The target was a Mut7-C RNase domain-containing protein from Azospirillaceae, with the sequence: MDWRIQGSGVRFLCDEMLHRLGRWLRGAGYDTVIAEGGDPDGVLLARALADGRKLLTRDRAILQRKRANEVVVMLNSDAVRAQAGFLGQTLGVDWLLDPFSRCMVCNTVLTPAAPEMDRMVPARIRDQGVPIHFCPGCGRLYWPGSHESRIRATLLDFARASGR

Its binding site comprised a short strand and the surrounding loops and helices, where several arginines lay among hydrophobic and aromatic side chains. The starting design was a 90-residue minibinder: QEDPEEQADRIIDRLKAAGVHVDALVNGKPNGGFSFIYELELEEGFKNKELAEKLQEALEELKKAQSNEEVYEKLDELEEVAEEIEEAAQ

In this design, the binder's first strand paired with the target backbone at Leu141, its first helix faced target Arg124 and Arg150, and its second strand reached target Arg20 and Arg23. All structures and changes in binding described here were computed, and none was measured at the bench. Each mutant was built on, and compared with, the best design so far, termed the incumbent.

Engineered into the starting design, Glu5Thr was predicted to preserve binding. In the first helix, Glu5 had formed a salt bridge with target Arg124 and hydrogen bonds with target Trp143, Ser146 and His147. The shorter threonine only grazed the last three, so this polar network appeared dispensable. The starting design remained the incumbent.

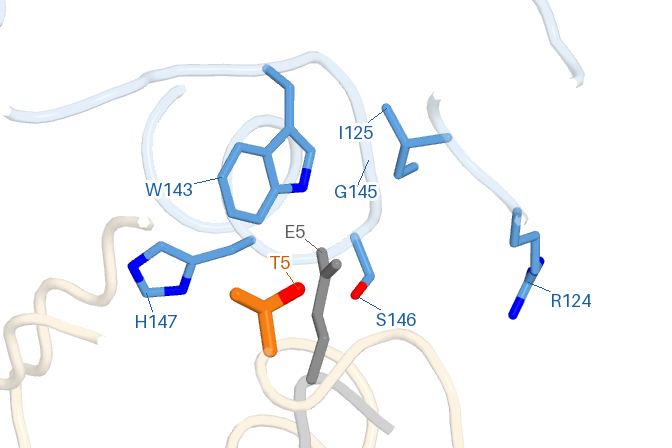
Glu5Thr beside target Arg124, Trp143, Ser146 and His147, with the old side chain in gray, the new one in orange and target residues in blue. Each close-up shows one of several predicted models, with close polar atoms joined by dashes; only those that persist from model to model count as bonds in the text.

When Ile37Leu + Glu41Asp was put into the binder, predicted affinity rose. In the second strand, Leu37 rested against target Arg23, which isoleucine had scarcely reached, while Asp41 kept the salt bridge to target Arg20 and also packed against it. Binder Val26 gained contact with target Trp143. A closer fit against the arginines may have helped, although neither mutation was tested alone. Both were carried forward.

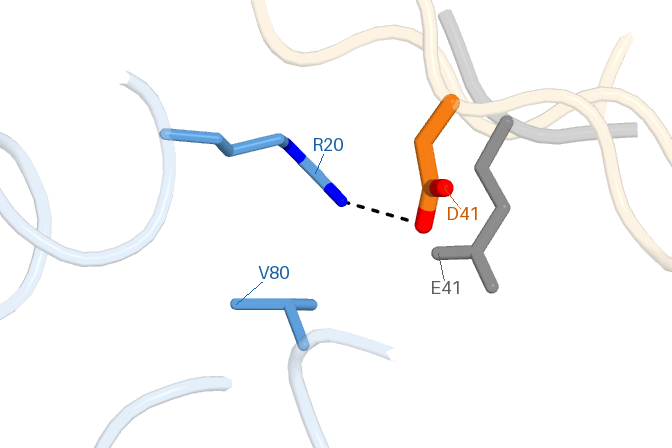
Glu41Asp with target Arg20 and Val80.

The Glu39Asp + Lys63Glu mutant was about equal to the incumbent in modelled binding. Shortening residue 39, in the second strand, moved its salt bridge from target Arg23 to Arg20 and added a hydrogen bond to target Trp24, while Glu63, in the second helix, took over Arg23. Binder Asp23 and Asp41 lost their bridges to Arg20, suggesting an exchange of partners with little net gain. The pair was set aside.

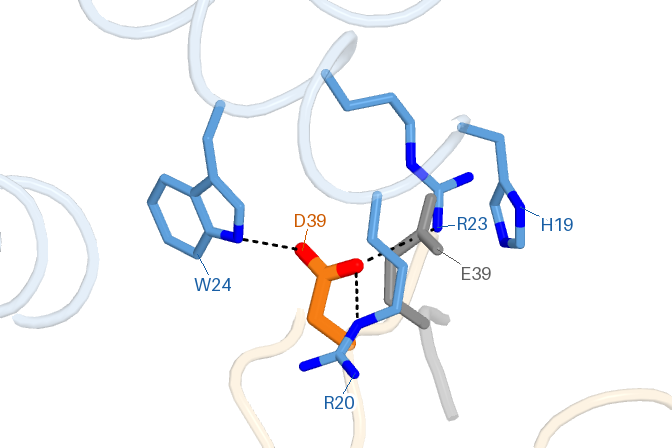
Glu39Asp with target His19, Arg20, Arg23 and Trp24.

For Asp23Tyr + Gly28Met, computed affinity was essentially unaltered. Both positions lay in the first strand. Tyr23 gave up the salt bridge to target Arg20 and lay against target Trp24 and Thr154. Met28 kept glycine's backbone hydrogen bond to target Leu141 and added contacts with target Pro122 and Trp143. Gains and losses may have cancelled, and neither mutation was retained.

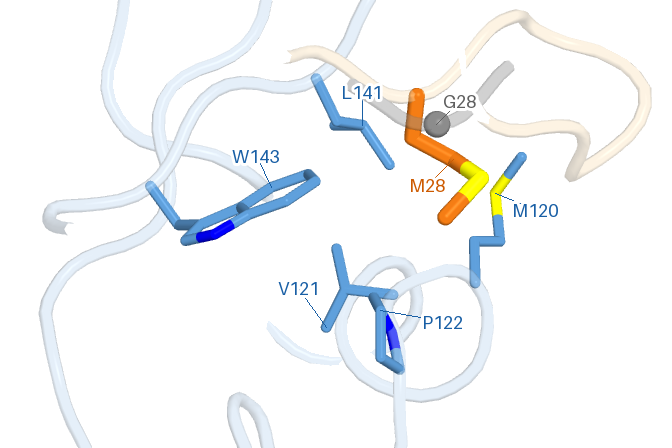
Gly28Met with target Met120, Pro122, Leu141 and Trp143.

Introduced alone, Gly28Trp tightened predicted binding. The backbone pairing with target Leu141 persisted, while the indole covered target Met120, Val121, Pro122 and Leu141 and donated a hydrogen bond to the Met120 backbone. Burial of a nonpolar patch that glycine had left open probably explained the gain. This mutant became the incumbent.

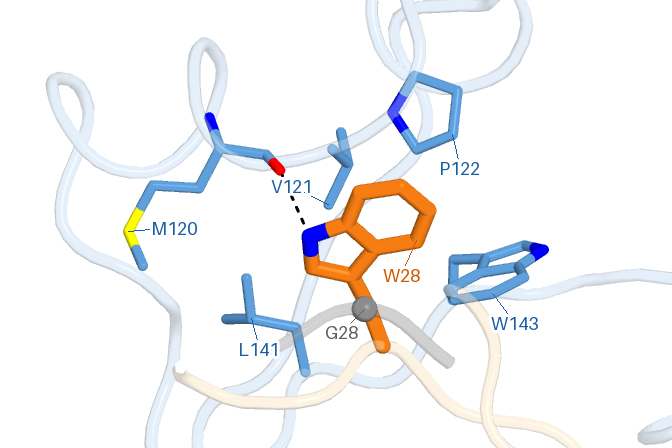
Gly28Trp with target Met120, Val121, Pro122 and Leu141.

With Leu25Met + Phe34Glu in the binder, predicted affinity fell. In the first strand, Met25 exchanged target Met104 for Phe100, Tyr142, His147 and Ile151. In the second, Glu34 formed a salt bridge with target Arg124 but gave up the phenyl ring's contacts with target Pro122, Ile125 and Trp143. Placing a charge on that hydrophobic surface was a plausible cause, though Met25 may have contributed. Both were discarded.

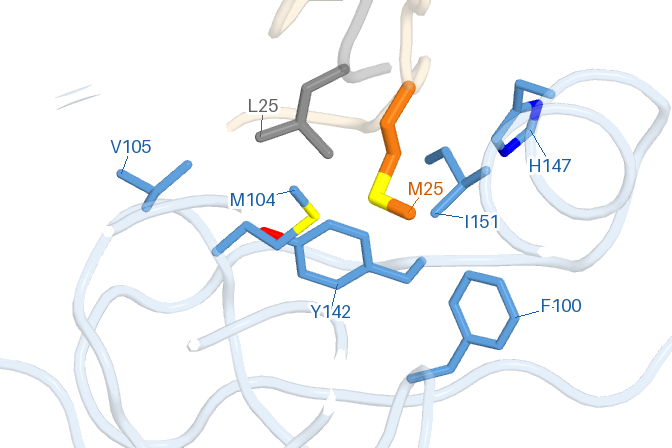
Leu25Met with target Phe100, Met104, Tyr142, His147 and Ile151.

The Asn27Ile mutant was predicted to be a far weaker binder than the incumbent. In the first strand, Asn27 had hydrogen-bonded to target Arg140 and lain against both it and Tyr142. The mutant could not be placed reliably on the target, so its contacts were unknown. Isoleucine lacks the side-chain amide, which may have helped to position the strand. Asn27 was kept.

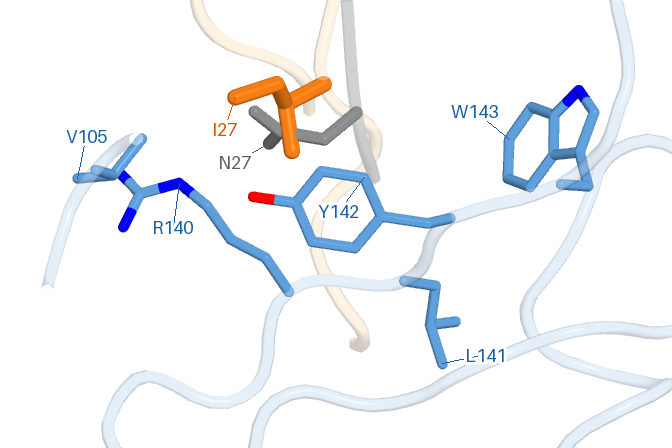
Asn27Ile with target Val105, Arg140, Leu141 and Tyr142.

For Trp28Val + Lys63Glu, computed affinity improved. Valine, a residue well suited to strands, covered less of the target than tryptophan but touched Met120 and Trp143 and preserved the backbone bond to Leu141. Glu63 formed a salt bridge with target Arg23, where lysine had made no lasting contact, and binder Glu6 gained one with target Arg124. The credit could not be divided between the mutations, and both entered the incumbent.

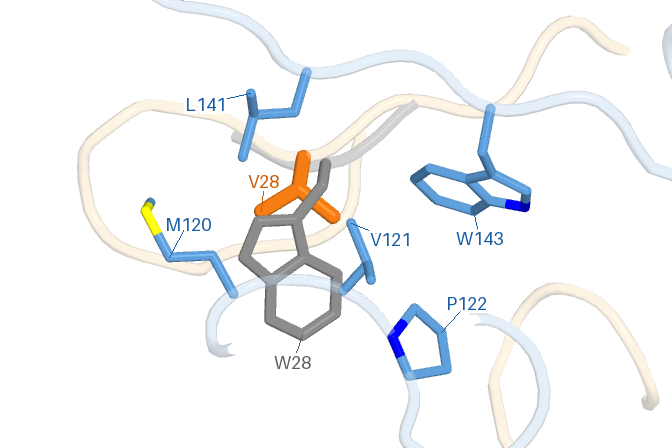
Trp28Val with target Met120, Pro122, Leu141 and Trp143.

Added to this incumbent, Glu39Asp strengthened modelled binding and was retained. Glutamate had bridged target Arg20 and Arg23, whereas aspartate bridged only Arg20 and accepted a hydrogen bond from target Trp24. The backbone of binder Leu40 replaced Tyr38 as a hydrogen-bond partner of Arg20. The shorter acid seemed to fit better here, but its earlier neutral result alongside Lys63Glu suggested that the benefit depended on the rest of the interface.

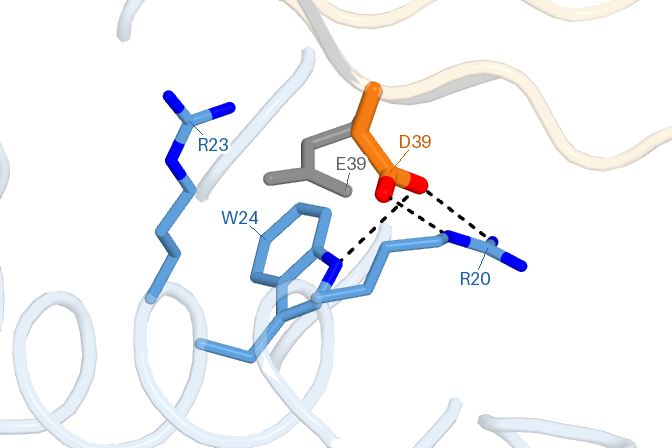
Glu39Asp with target Arg20, Arg23 and Trp24.

When Val28Ser + Glu43Leu was introduced, predicted affinity dropped sharply. Ser28 kept the bond to target Leu141 and the contact with Trp143, but replaced valine's packing against target Met120 with a hydrogen bond to its backbone. Loop residue 43 made no persistent contact in either form. Lost nonpolar cover or an exposed leucine may have been costly, but the contacts did not explain so large a fall. The pair was rejected.

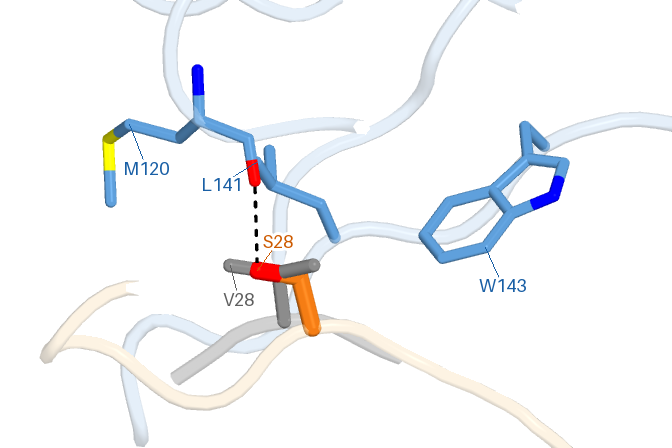
Val28Ser with target Met120, Leu141 and Trp143.

The Gly33Thr + Tyr38Val mutant was a stronger predicted binder than the incumbent, and replaced it. The contacts offered no explanation, since residue 33 had no stable target partner and residue 38 only brushed target Arg23, before and after. Both lay in the second strand, and because threonine and valine favor extended conformations, the pair may have steadied the binder's own sheet.

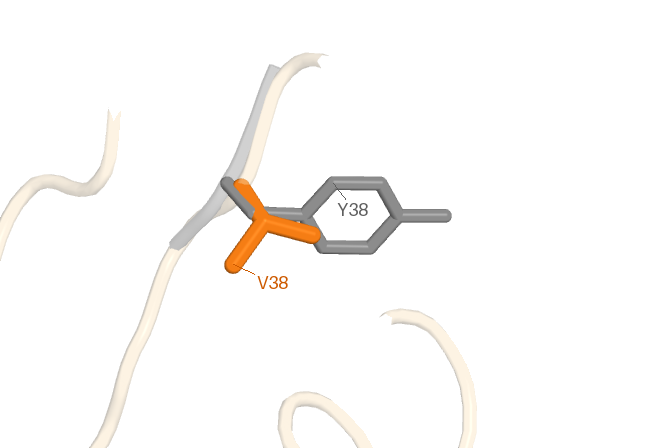
Tyr38Val, with no target residue near enough to be drawn.

For Asp9Ser + Asp41Arg, computed affinity was about unchanged. In the first helix, Ser9 lost the salt bridge to target Arg150 but still made hydrogen bonds to it and to Ser146. Arg41 reached target Thr154, whereas aspartate had by now only skimmed target Arg20. The new hydrogen bonds may have offset the lost charge pair. Neither mutation was adopted.

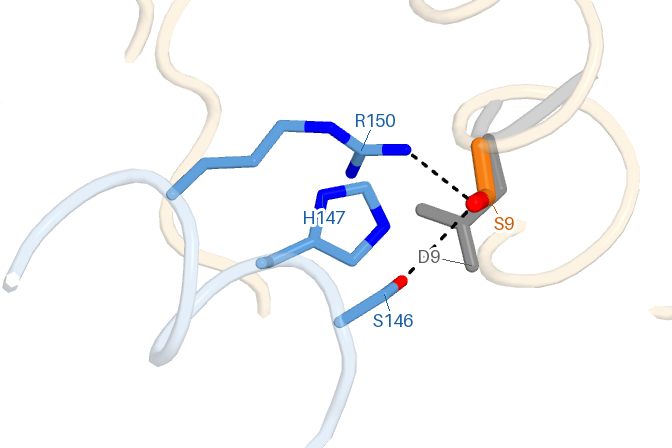
Asp9Ser with target Ser146, His147 and Arg150.

Built into the incumbent, Pro30Tyr + Leu37Met loosened predicted binding. Pro30, in the loop between the strands, had sat against target Gly139, which tyrosine touched only lightly. Met37 kept leucine's contacts with target Arg23, Met104 and Val105, while binder Ser35 lost its hydrogen bond to target Arg140. Loss of proline's restraint on the loop was a possible cause, though it was not isolated. The incumbent stood.

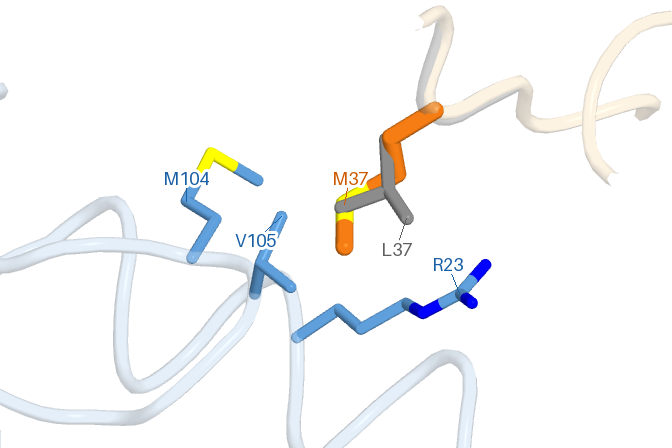
Leu37Met with target Arg23, Met104 and Val105.

When Glu6Asp + Asp23Gly was put into the binder, modelled affinity declined. In the first helix, the shorter Asp6 lost glutamate's salt bridge and packing with target Arg124. Gly23 lost the contacts with target Trp24 and Ile151 and the hydrogen bond to Thr154, and may also have made the first strand more flexible. Either mutation could have been responsible, and neither was kept.

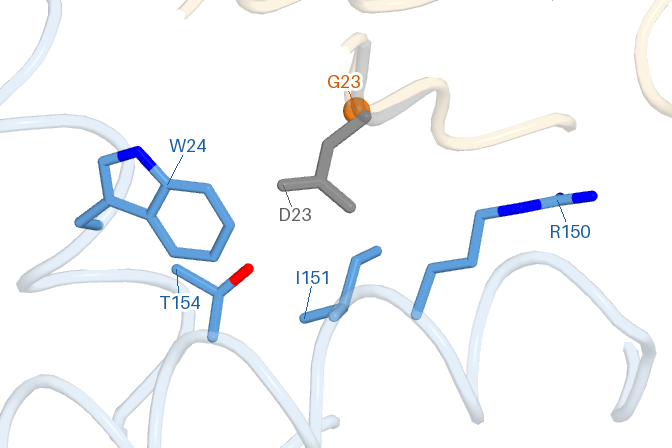
Asp23Gly with target Trp24, Arg150, Ile151 and Thr154.

The Leu40Tyr mutant was no different from the incumbent in predicted binding. This second-strand residue bonded to target Arg20 through its backbone in both forms, which probably explained why the side chain mattered little. Leu40 was retained.

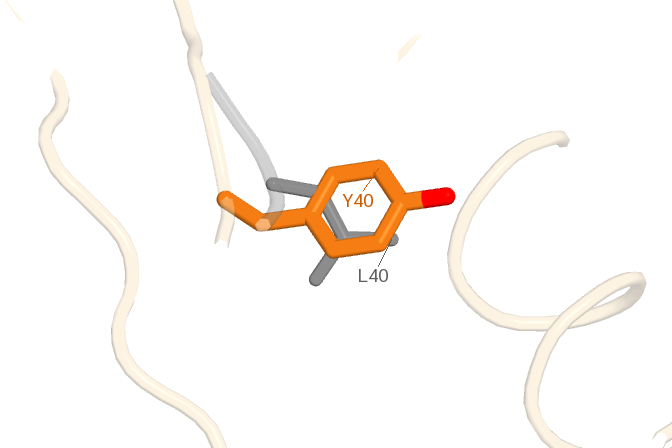
Leu40Tyr, with no target residue close enough to be shown.

For Glu63Met, computed affinity was largely unaltered. Methionine gave up the salt bridge to target Arg23 and found no other steady partner. The bridge therefore seemed to contribute little in this background, hinting that Val28 had mattered more in the earlier paired gain. Glu63 stayed.

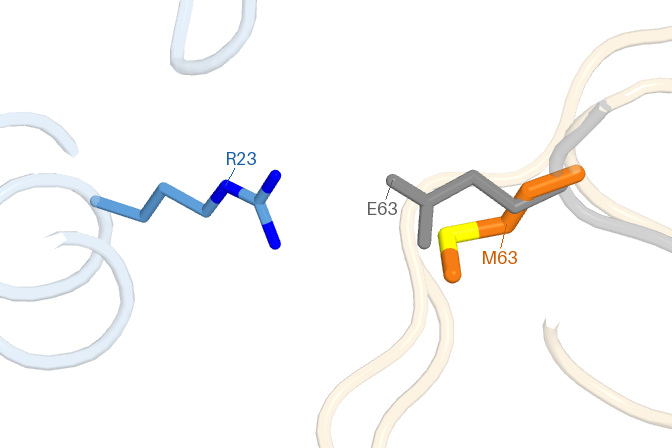
Glu63Met with target Arg23.

Engineered into the incumbent, Lys29Val preserved predicted binding. In the first strand, valine kept lysine's packing against target Arg140 while removing a positive charge close to it. The repulsion had apparently cost little, and the mutation was not carried forward.

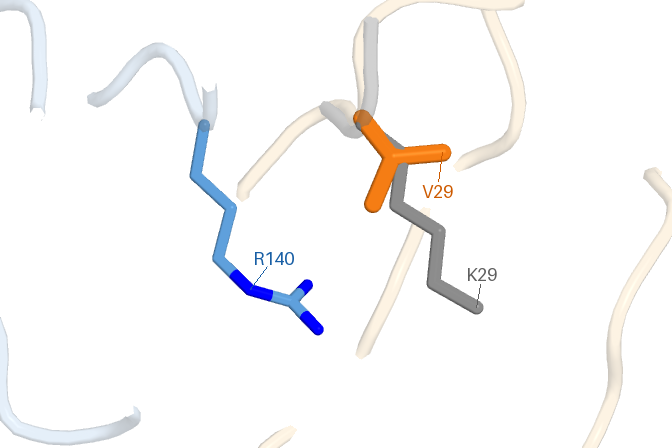
Lys29Val with target Arg140.

The best design overall was thus the incumbent established by Gly33Thr + Tyr38Val. Relative to the start it carried Gly28Val + Gly33Thr + Ile37Leu + Tyr38Val + Glu39Asp + Glu41Asp + Lys63Glu, and it was predicted to bind far better, with a confidently modelled interface. Its sequence was: QEDPEEQADRIIDRLKAAGVHVDALVNVKPNGTFSFLVDLDLEEGFKNKELAEKLQEALEELEKAQSNEEVYEKLDELEEVAEEIEEAAQ

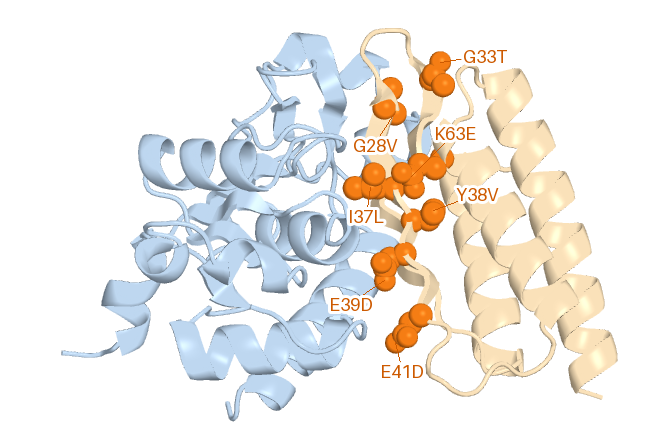
The final complex, with the target in pale blue, the binder in pale orange and side chains that differ from the start as orange spheres.

Taken together, the predictions favored a binder whose first strand paired with target Leu141, with asparagine at position 27 to engage target Arg140 and Tyr142, and a hydrophobic residue at 28 that reached target Met120, as valine and tryptophan did. Around this centre, binder Leu25, Val26, Phe34 and Leu37 covered nonpolar surface, Pro30 sat against target Gly139, and the strand-forming pair Thr33 and Val38 was favored despite making almost no contact.

Acidic side chains suited the target's outer arginines, most clearly aspartate at 39 beside target Arg20 and Trp24, although the salt bridges from positions 5, 9 and 63 could each be lost with little predicted cost. The predictions most strongly disfavored isoleucine at 27 and the mutant carrying serine at 28. With the same caution that applied to every paired mutation, they also argued against a charge at 34, replacement of Pro30, and shortening of the side chains at 6 and 23.